A phenylalanine on a helix of a bacterial carbonic anhydrase offers a binder an aromatic ring to rest against, with lysines, serines and a leucine along the following turns. Here a 70-residue minibinder faces that helix with its beta strands and a nearby loop.

Target sequence: MSHICDAIVVCCIDFRFQKFIRDWTDKNLAGKTFDLVGYAGSTKDLDTILKQIDISVRLHRITRVVLIHHEECGAYGSESTPDRHRNDLFKAKSSILSLNPHLTVDLYYLTLSGEFISVSNP

Starting binder sequence: NLVPLTGFEKFSKETREKFIKFARKKAKGAEPAFIFPDDDNIVFLLYKNDKGKEVAYKWTLEEALKKINQ

Here is the predicted structure of the unmutated complex.
Amino acid sequence: MSHICDAIVVCCIDFRFQKFIRDWTDKNLAGKTFDLVGYAGSTKDLDTILKQIDISVRLHRITRVVLIHHEECGAYGSESTPDRHRNDLFKAKSSILSLNPHLTVDLYYLTLSGEFISVSNP
Amino acid sequence: NLVPLTGFEKFSKETREKFIKFARKKAKGAEPAFIFPDDDNIVFLLYKNDKGKEVAYKWTLEEALKKINQ
């Protein structure tokens, strides 16, 4: 009966956003536990991120994945556009769901002002 | 509202119409999306099923082309 971890949150290492992310998890995951992955570019290195999510699925029995990309991500350089982040987030979501159909996957684009913009289908 | 998120433009109009027809058949009552990553020769179909859960299928491009032409 191991239900100690409800979710995994995946974000970039960028220091400018960590307080925004902490405030978001305090509010939106209040009373819940979650794994946290900070990796440069977030889901940009999708193979690496998928391995971390698999660990949380197998060992912590998570049911929810939260993927966060942020505005002006250094790992993307000049390709850090809202459209590029949106496309990468949907690629990641589709990969995760194809491997783990029981999960829910929430996608956010985090702006420099701290706004979490929900990324949904068109 | 079945417009793909990316990569769909590389196909002919006829092939795009076949993908849309296939997606509507498979995702009854939902708005599916195809995702064609530029670098991978992989096709994802993402849609909400009739229970409101998001599901994704992953195929090679070759498999996807076979499916839409059956």
């Amino acid at each position: 009966m191991s239900h100690i971890c409800d979710a995994i949150v995946v974000c970039c290492i960028d220091f400018r956003f960590q307080k925004f992310i902490r405030d978001w998890t305090d509010k939106n995951l209040a009373g819940k536990t979650f794994d946290l992955v900070g990796y440069a570019g977030s889901t940009k290195d999708l193979d690496t991120i998928l391995k971390q999510i698999d660990i949380s699925v197998r060992l912590h029995r998570i049911t929810r994945v939260v993927l966060i990309h942020h505005e002006e991500c250094g790992a993307y350089g000049s390709e850090s556009t809202p459209d590029r982040h949106r496309n990468d987030l949907f690629k990641a979501k589709s990969s995760i769901l194809s491997l783990n159909p029981h999960l829910t996957v929430d996608l956010y684009y985090l702006t420099l002002s701290g706004e979490f913009i929900s990324v949904s289908n068109p | 509202n079945l417009v793909p998120l990316t990569g769909f433009e590389k196909f002919s109009k006829e092939t795009r119409e076949k993908f849309i027809k296939f997606a509507r058949k498979k995702a009854k009552g939902a708005e599916p999306a195809f995702i064609f990553p530029d670098d991978d020769n992989i096709v994802f179909l993402l849609y909400k099923n009739d229970k409101g859960k998001e599901v994704a299928y992953k195929w090679t491009l070759e498999e996807a082309l076979k499916k839409i032409n059956q």

Every structure and outcome here is a prediction model's reading of the interface, and none comes from an experiment. Each mutant is made from the working design, the best binder up to that point, and compared with it. Edits always refer to binder residues.

Problem: I35, on the first strand, rests against the target's phenylalanine, F90. What does I35L do?

Solution: Predicted affinity is about unchanged, and the working design stays as it is. The mutant cannot be placed on the target with confidence, so whether leucine keeps the contact is unclear.

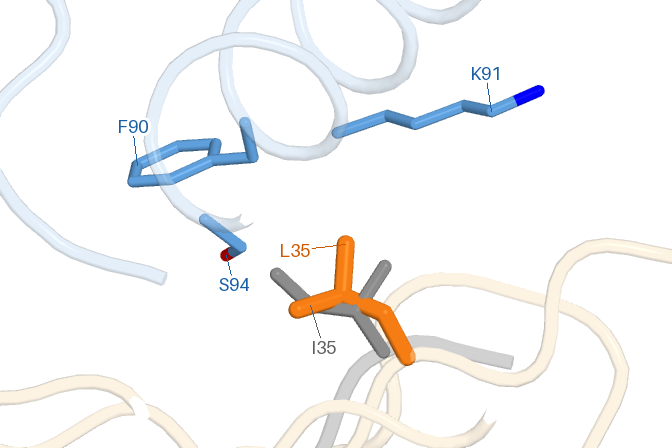
I35L is shown near target F90, K91 and S94, with the old side chain gray, the new one orange and the target's residues blue. In every panel, a dashed line is a polar contact in that particular model; only those that persist from model to model count as bonds in the text.

Problem: A56, on the third strand, sits against target S94, L97 and S98. How does A56N fare?

Solution: The mutant is predicted to bind more weakly, and its position on the target is uncertain. Asparagine is larger and more polar than alanine, and may not fit where the strand lies so close to the helix.

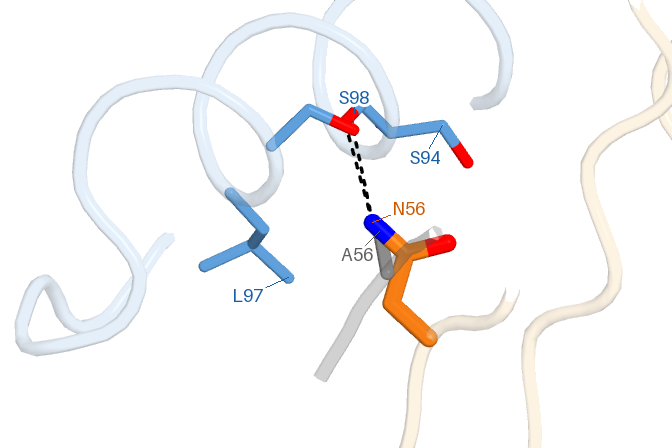
A56N is shown with target S94, L97 and S98.

Problem: P37, on the first strand, touches target K91. What follows from P37S?

Solution: Predicted affinity decreases, so proline stays. No reliable binding arrangement emerges, which leaves no contacts to explain the loss in this background.

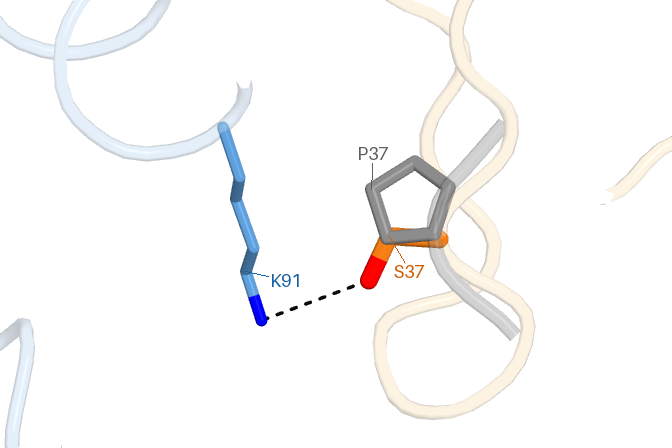
P37S is shown beside target K91.

Problem: K58, on the third strand, only grazes target S98. What happens when K58E reverses its charge?

Solution: The edit is computed to be unfavorable, and the modelled complex is too uncertain to read. So light a contact explains little, though the charge might matter within the binder itself.

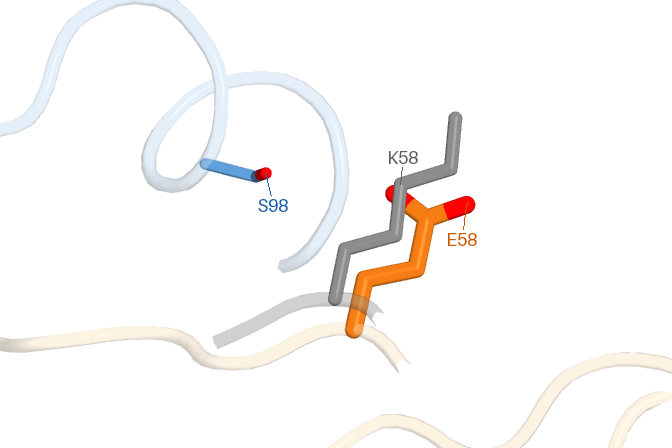
K58E is shown beside target S98.

Problem: E54, on the third strand, forms a salt bridge with target K93. What is the effect of E54Q?

Solution: This mutant is predicted to bind worse and has no well-defined placement. Glutamine keeps roughly the shape of glutamate without its negative charge, so losing the attraction to the lysine is the likely cause.

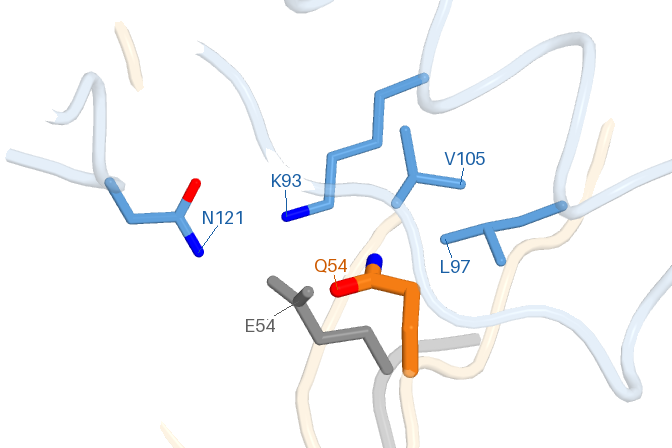
E54Q is laid onto the earlier design's pose, with target K93, L97, V105 and N121.

Problem: F44, on the second strand, lies over target S94 and S95. How does F44T compare?

Solution: Predicted affinity decreases, and no dependable pose is found. The small serines leave room for a broad ring to lie along the helix, and threonine is probably too short to cover that surface.

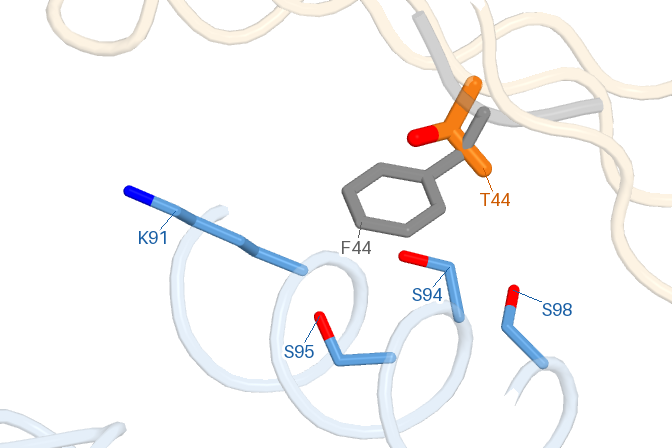
F44T is shown with target K91, S94, S95 and S98.

Problem: T6, in the loop near the binder's N-terminus, contacts target N87. What does T6I do?

Solution: The mutant is predicted to bind far more tightly and becomes the working design. I6 keeps the contact with target N87 and also reaches F90, which binder L5 no longer touches. Elsewhere, binder K53 gains a hydrogen bond to the backbone of target P101. Isoleucine retains threonine's branched shape but is larger and nonpolar, which plausibly makes it a better partner for the aromatic ring.

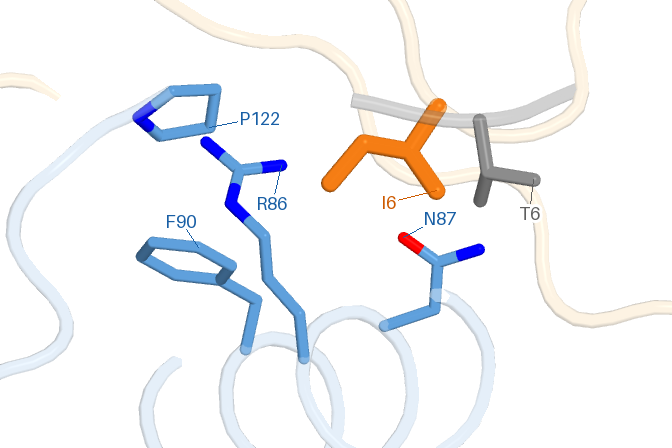
T6I is shown with target R86, N87, F90 and P122.

Problem: With I6 in place, binder P37 still touches target K91. What does P37S do here?

Solution: Predicted affinity increases greatly, and the working design becomes T6I/P37S. S37 stays against target K91, and binder I35 now touches that lysine too, while a salt bridge to it from binder D40 is lost. Replacing proline frees the backbone and may let the strand settle against the helix. Since the same edit is unfavorable in the starting design, the benefit seems to depend on the interface formed with I6.

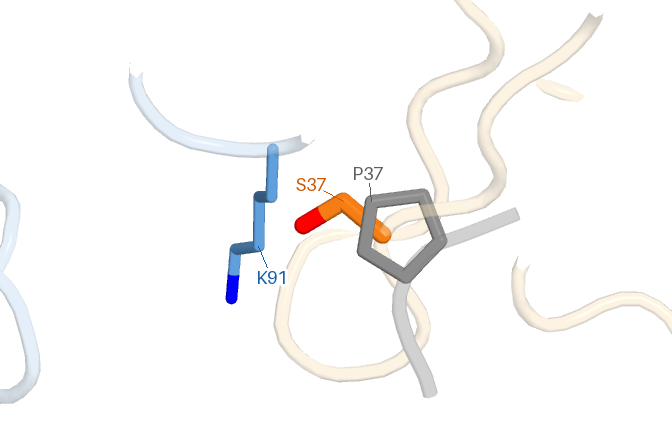
P37S is shown next to target K91.

Problem: Binder I35 now lies against both F90 and K91 of the target. How does I35L fare in this setting?

Solution: It is computed to be strongly unfavorable. L35 touches the same residues, and binder D40 regains its salt bridge with target K91, but binder I6 loses target N87 and binder S37 loses target K91. Leucine branches farther from the backbone, which may disturb a close fit that the starting design, indifferent to this edit, lacks.

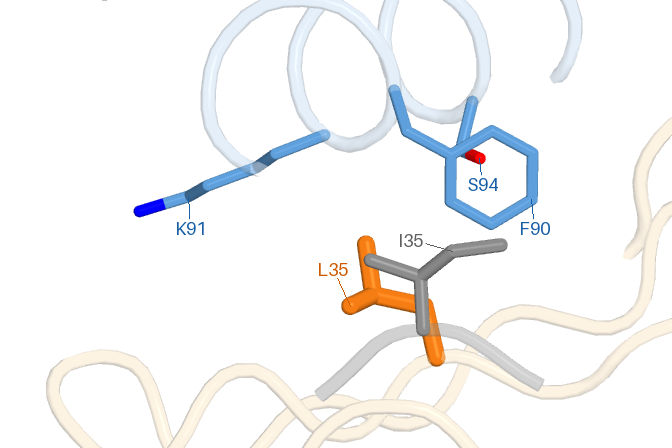
I35L is shown with target F90, K91 and S94.

Problem: Binder E54 still pairs with target K93. What does E54Q do to the T6I/P37S design?

Solution: Predicted affinity decreases sharply. Q54 holds no lasting contact with the target, the binder shifts, and its K53 loses the hydrogen bond to the backbone of target P101. The salt bridge appears to help hold the third strand in place, which agrees with the earlier result for glutamine.

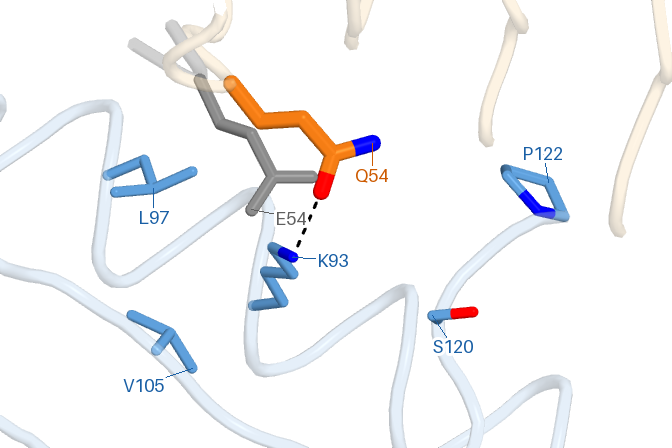
E54Q is shown with target K93, L97, V105, S120 and P122.

Problem: Y57, on the third strand, has no consistent contact with the target. What comes of Y57E?

Solution: The mutant is predicted to bind better, making T6I/P37S/Y57E the working design. E57 does not engage the target either, so contacts do not explain the gain. Neighboring side chains on a strand point in opposite directions, and binder A56 faces the target, so the edit may act through the binder's own fold.

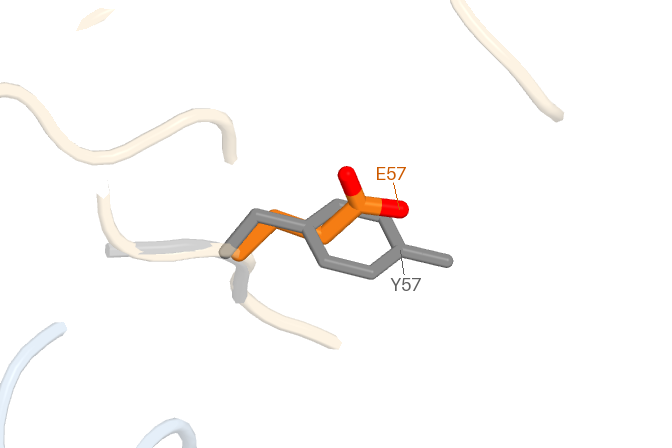
Y57E is shown with no target residue close enough to draw.

Problem: E9, in a binder loop, brushes target N87. What is the effect of E9V?

Solution: Predicted affinity decreases. V9 has no stable partner on the target, and binder S37 loses its contact with target K91. Valine may suit this polar edge poorly, although the link to the change at S37 is unclear.

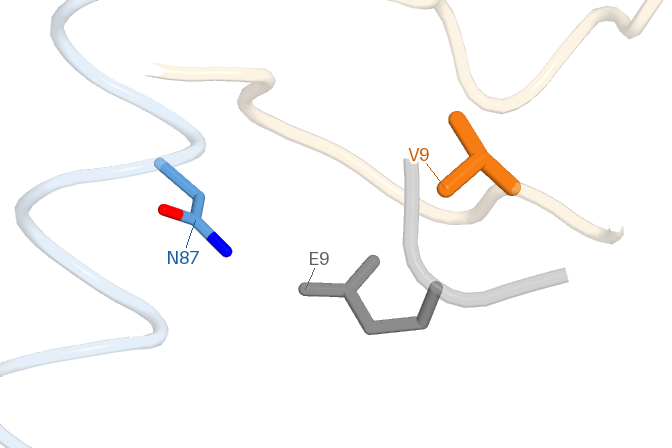
E9V is shown beside target N87.

Problem: P4, in the binder's N-terminal loop, rests on target P122. How does P4I fare?

Solution: The mutant is predicted to bind much more weakly. I4 still touches target P122, and binder S37 gains a hydrogen bond to target K91, but binder I35 comes away from target F90. Proline's rigidity may help position the binder around that ring, and the new hydrogen bond apparently does not make up for the lost packing.

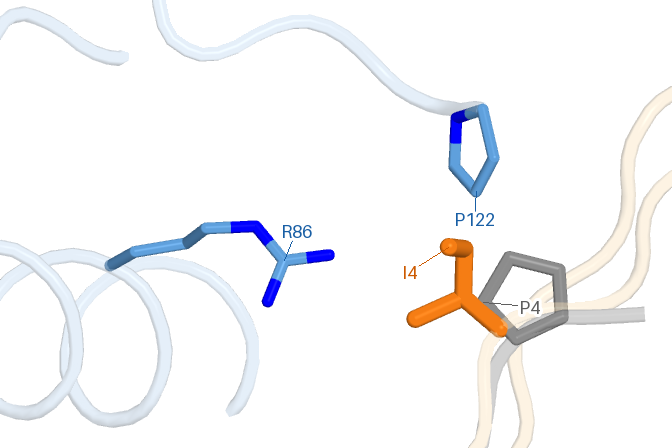
P4I is shown with target R86 and P122.

Problem: Binder E54 is the salt-bridge partner of target K93. What happens with E54P?

Solution: The edit is computed to be highly unfavorable. The binder adopts a different pose, with P54 against target L112. Like glutamine, proline cannot supply the negative charge, and it may also distort the strand because it lacks a backbone amide hydrogen.

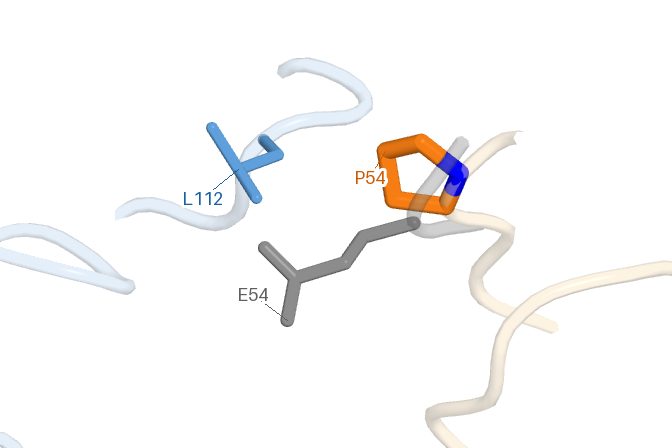
E54P is shown with target L112, the earlier binder overlaid on the mutant's pose.

Problem: Binder F44 now spans target S94, S95 and S98. What does F44I do?

Solution: Predicted affinity decreases steeply, and the mutant cannot be reliably positioned. Isoleucine is nonpolar, so hydrophobicity alone seems insufficient. Taken with F44T, this suggests that a short, branched side chain cannot replace the reach and flat face of the ring.

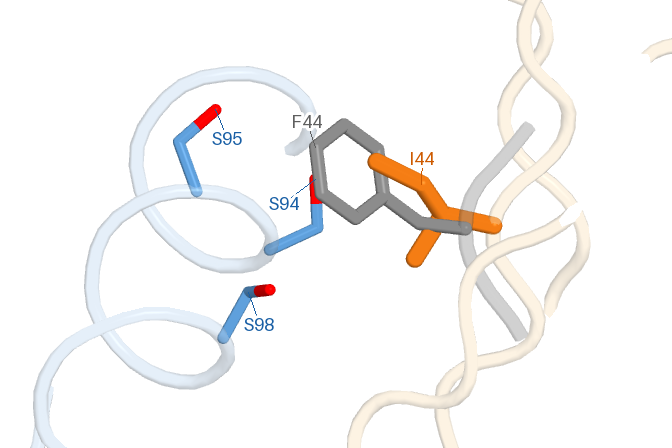
F44I is shown with target S94, S95 and S98.

Problem: In the working design carrying Y57E, binder I35 contacts target F90 and K91. What does I35L do now?

Solution: The mutant is predicted to bind far worse. L35 keeps both partners and nothing else is seen to change, so the contacts do not account for the drop. As in the T6I/P37S design, the exact shape of isoleucine, or its greater preference for strands, may be what matters.

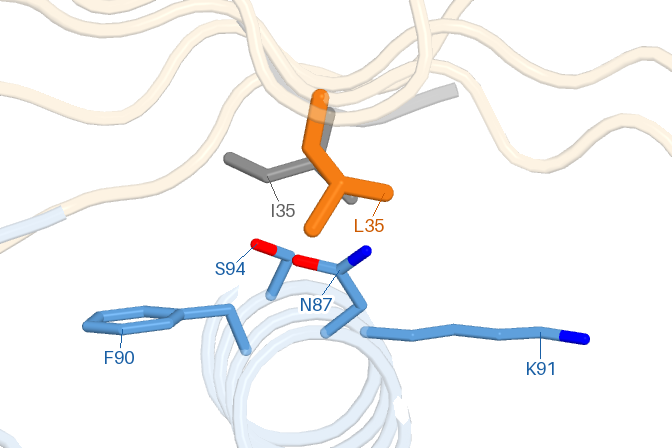
I35L is shown with target N87, F90, K91 and S94.

Problem: E31, in a binder loop, makes glancing contact with target N121. How does E31L compare?

Solution: It is computed to be unfavorable, and L31 finds no regular contact with the target. The edit probably leaves a nonpolar side chain in water, where glutamate is better suited.

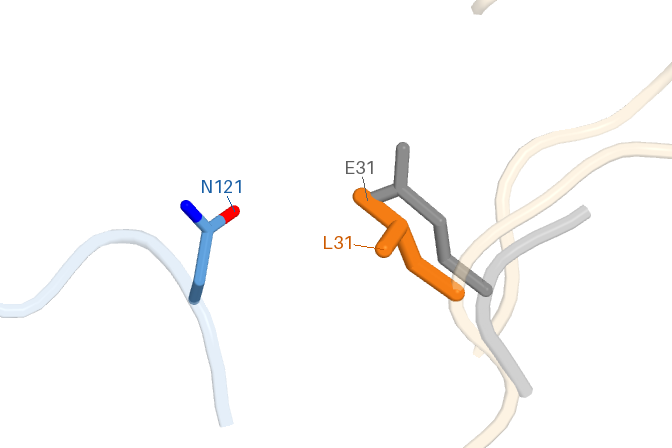
E31L is shown beside target N121.

The best design overall carries T6I/P37S/Y57E. It is predicted to bind far more tightly than the starting binder, and its interface is modelled with confidence.

Final binder sequence: NLVPLIGFEKFSKETREKFIKFARKKAKGAEPAFIFSDDDNIVFLLYKNDKGKEVAEKWTLEEALKKINQ

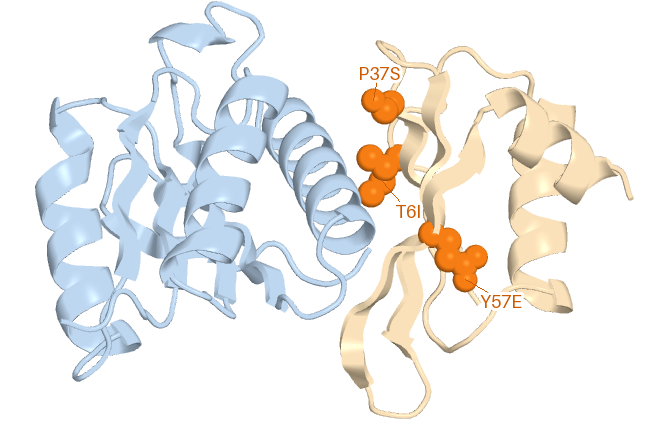
The whole final complex is shown with the target pale blue, the binder pale orange and the side chains changed by T6I/P37S/Y57E as orange spheres.

The predictions favor a binder that surrounds target F90 with well-fitted nonpolar side chains, here I6, I35 and L46, while binder P4, I6 and A33 meet target P122. Farther along the helix, they favor an aromatic ring at binder position 44, over target S94, S95 and S98, and a small side chain at position 56, against target S94 and L97. Serine is preferred to proline at binder position 37, beside target K91, but only with I6 present.

Polar contacts border this packing. The predictions favor a negative charge at binder position 54 to pair with target K93. Binder D39 also forms a salt bridge with target K91, and binder K53 hydrogen-bonds to the backbone of target P101 and L103, though no edit tests either directly. Glutamate is favored over tyrosine at binder position 57, for reasons the contacts do not reveal.

On the same computed evidence, the binder should avoid leucine at 35, smaller branched residues at 44, a larger polar residue at 56 and any loss of the charge at 54. At the edges, the predictions also disfavor isoleucine in place of binder P4, a reversed charge at K58, and nonpolar replacements for E9 and E31.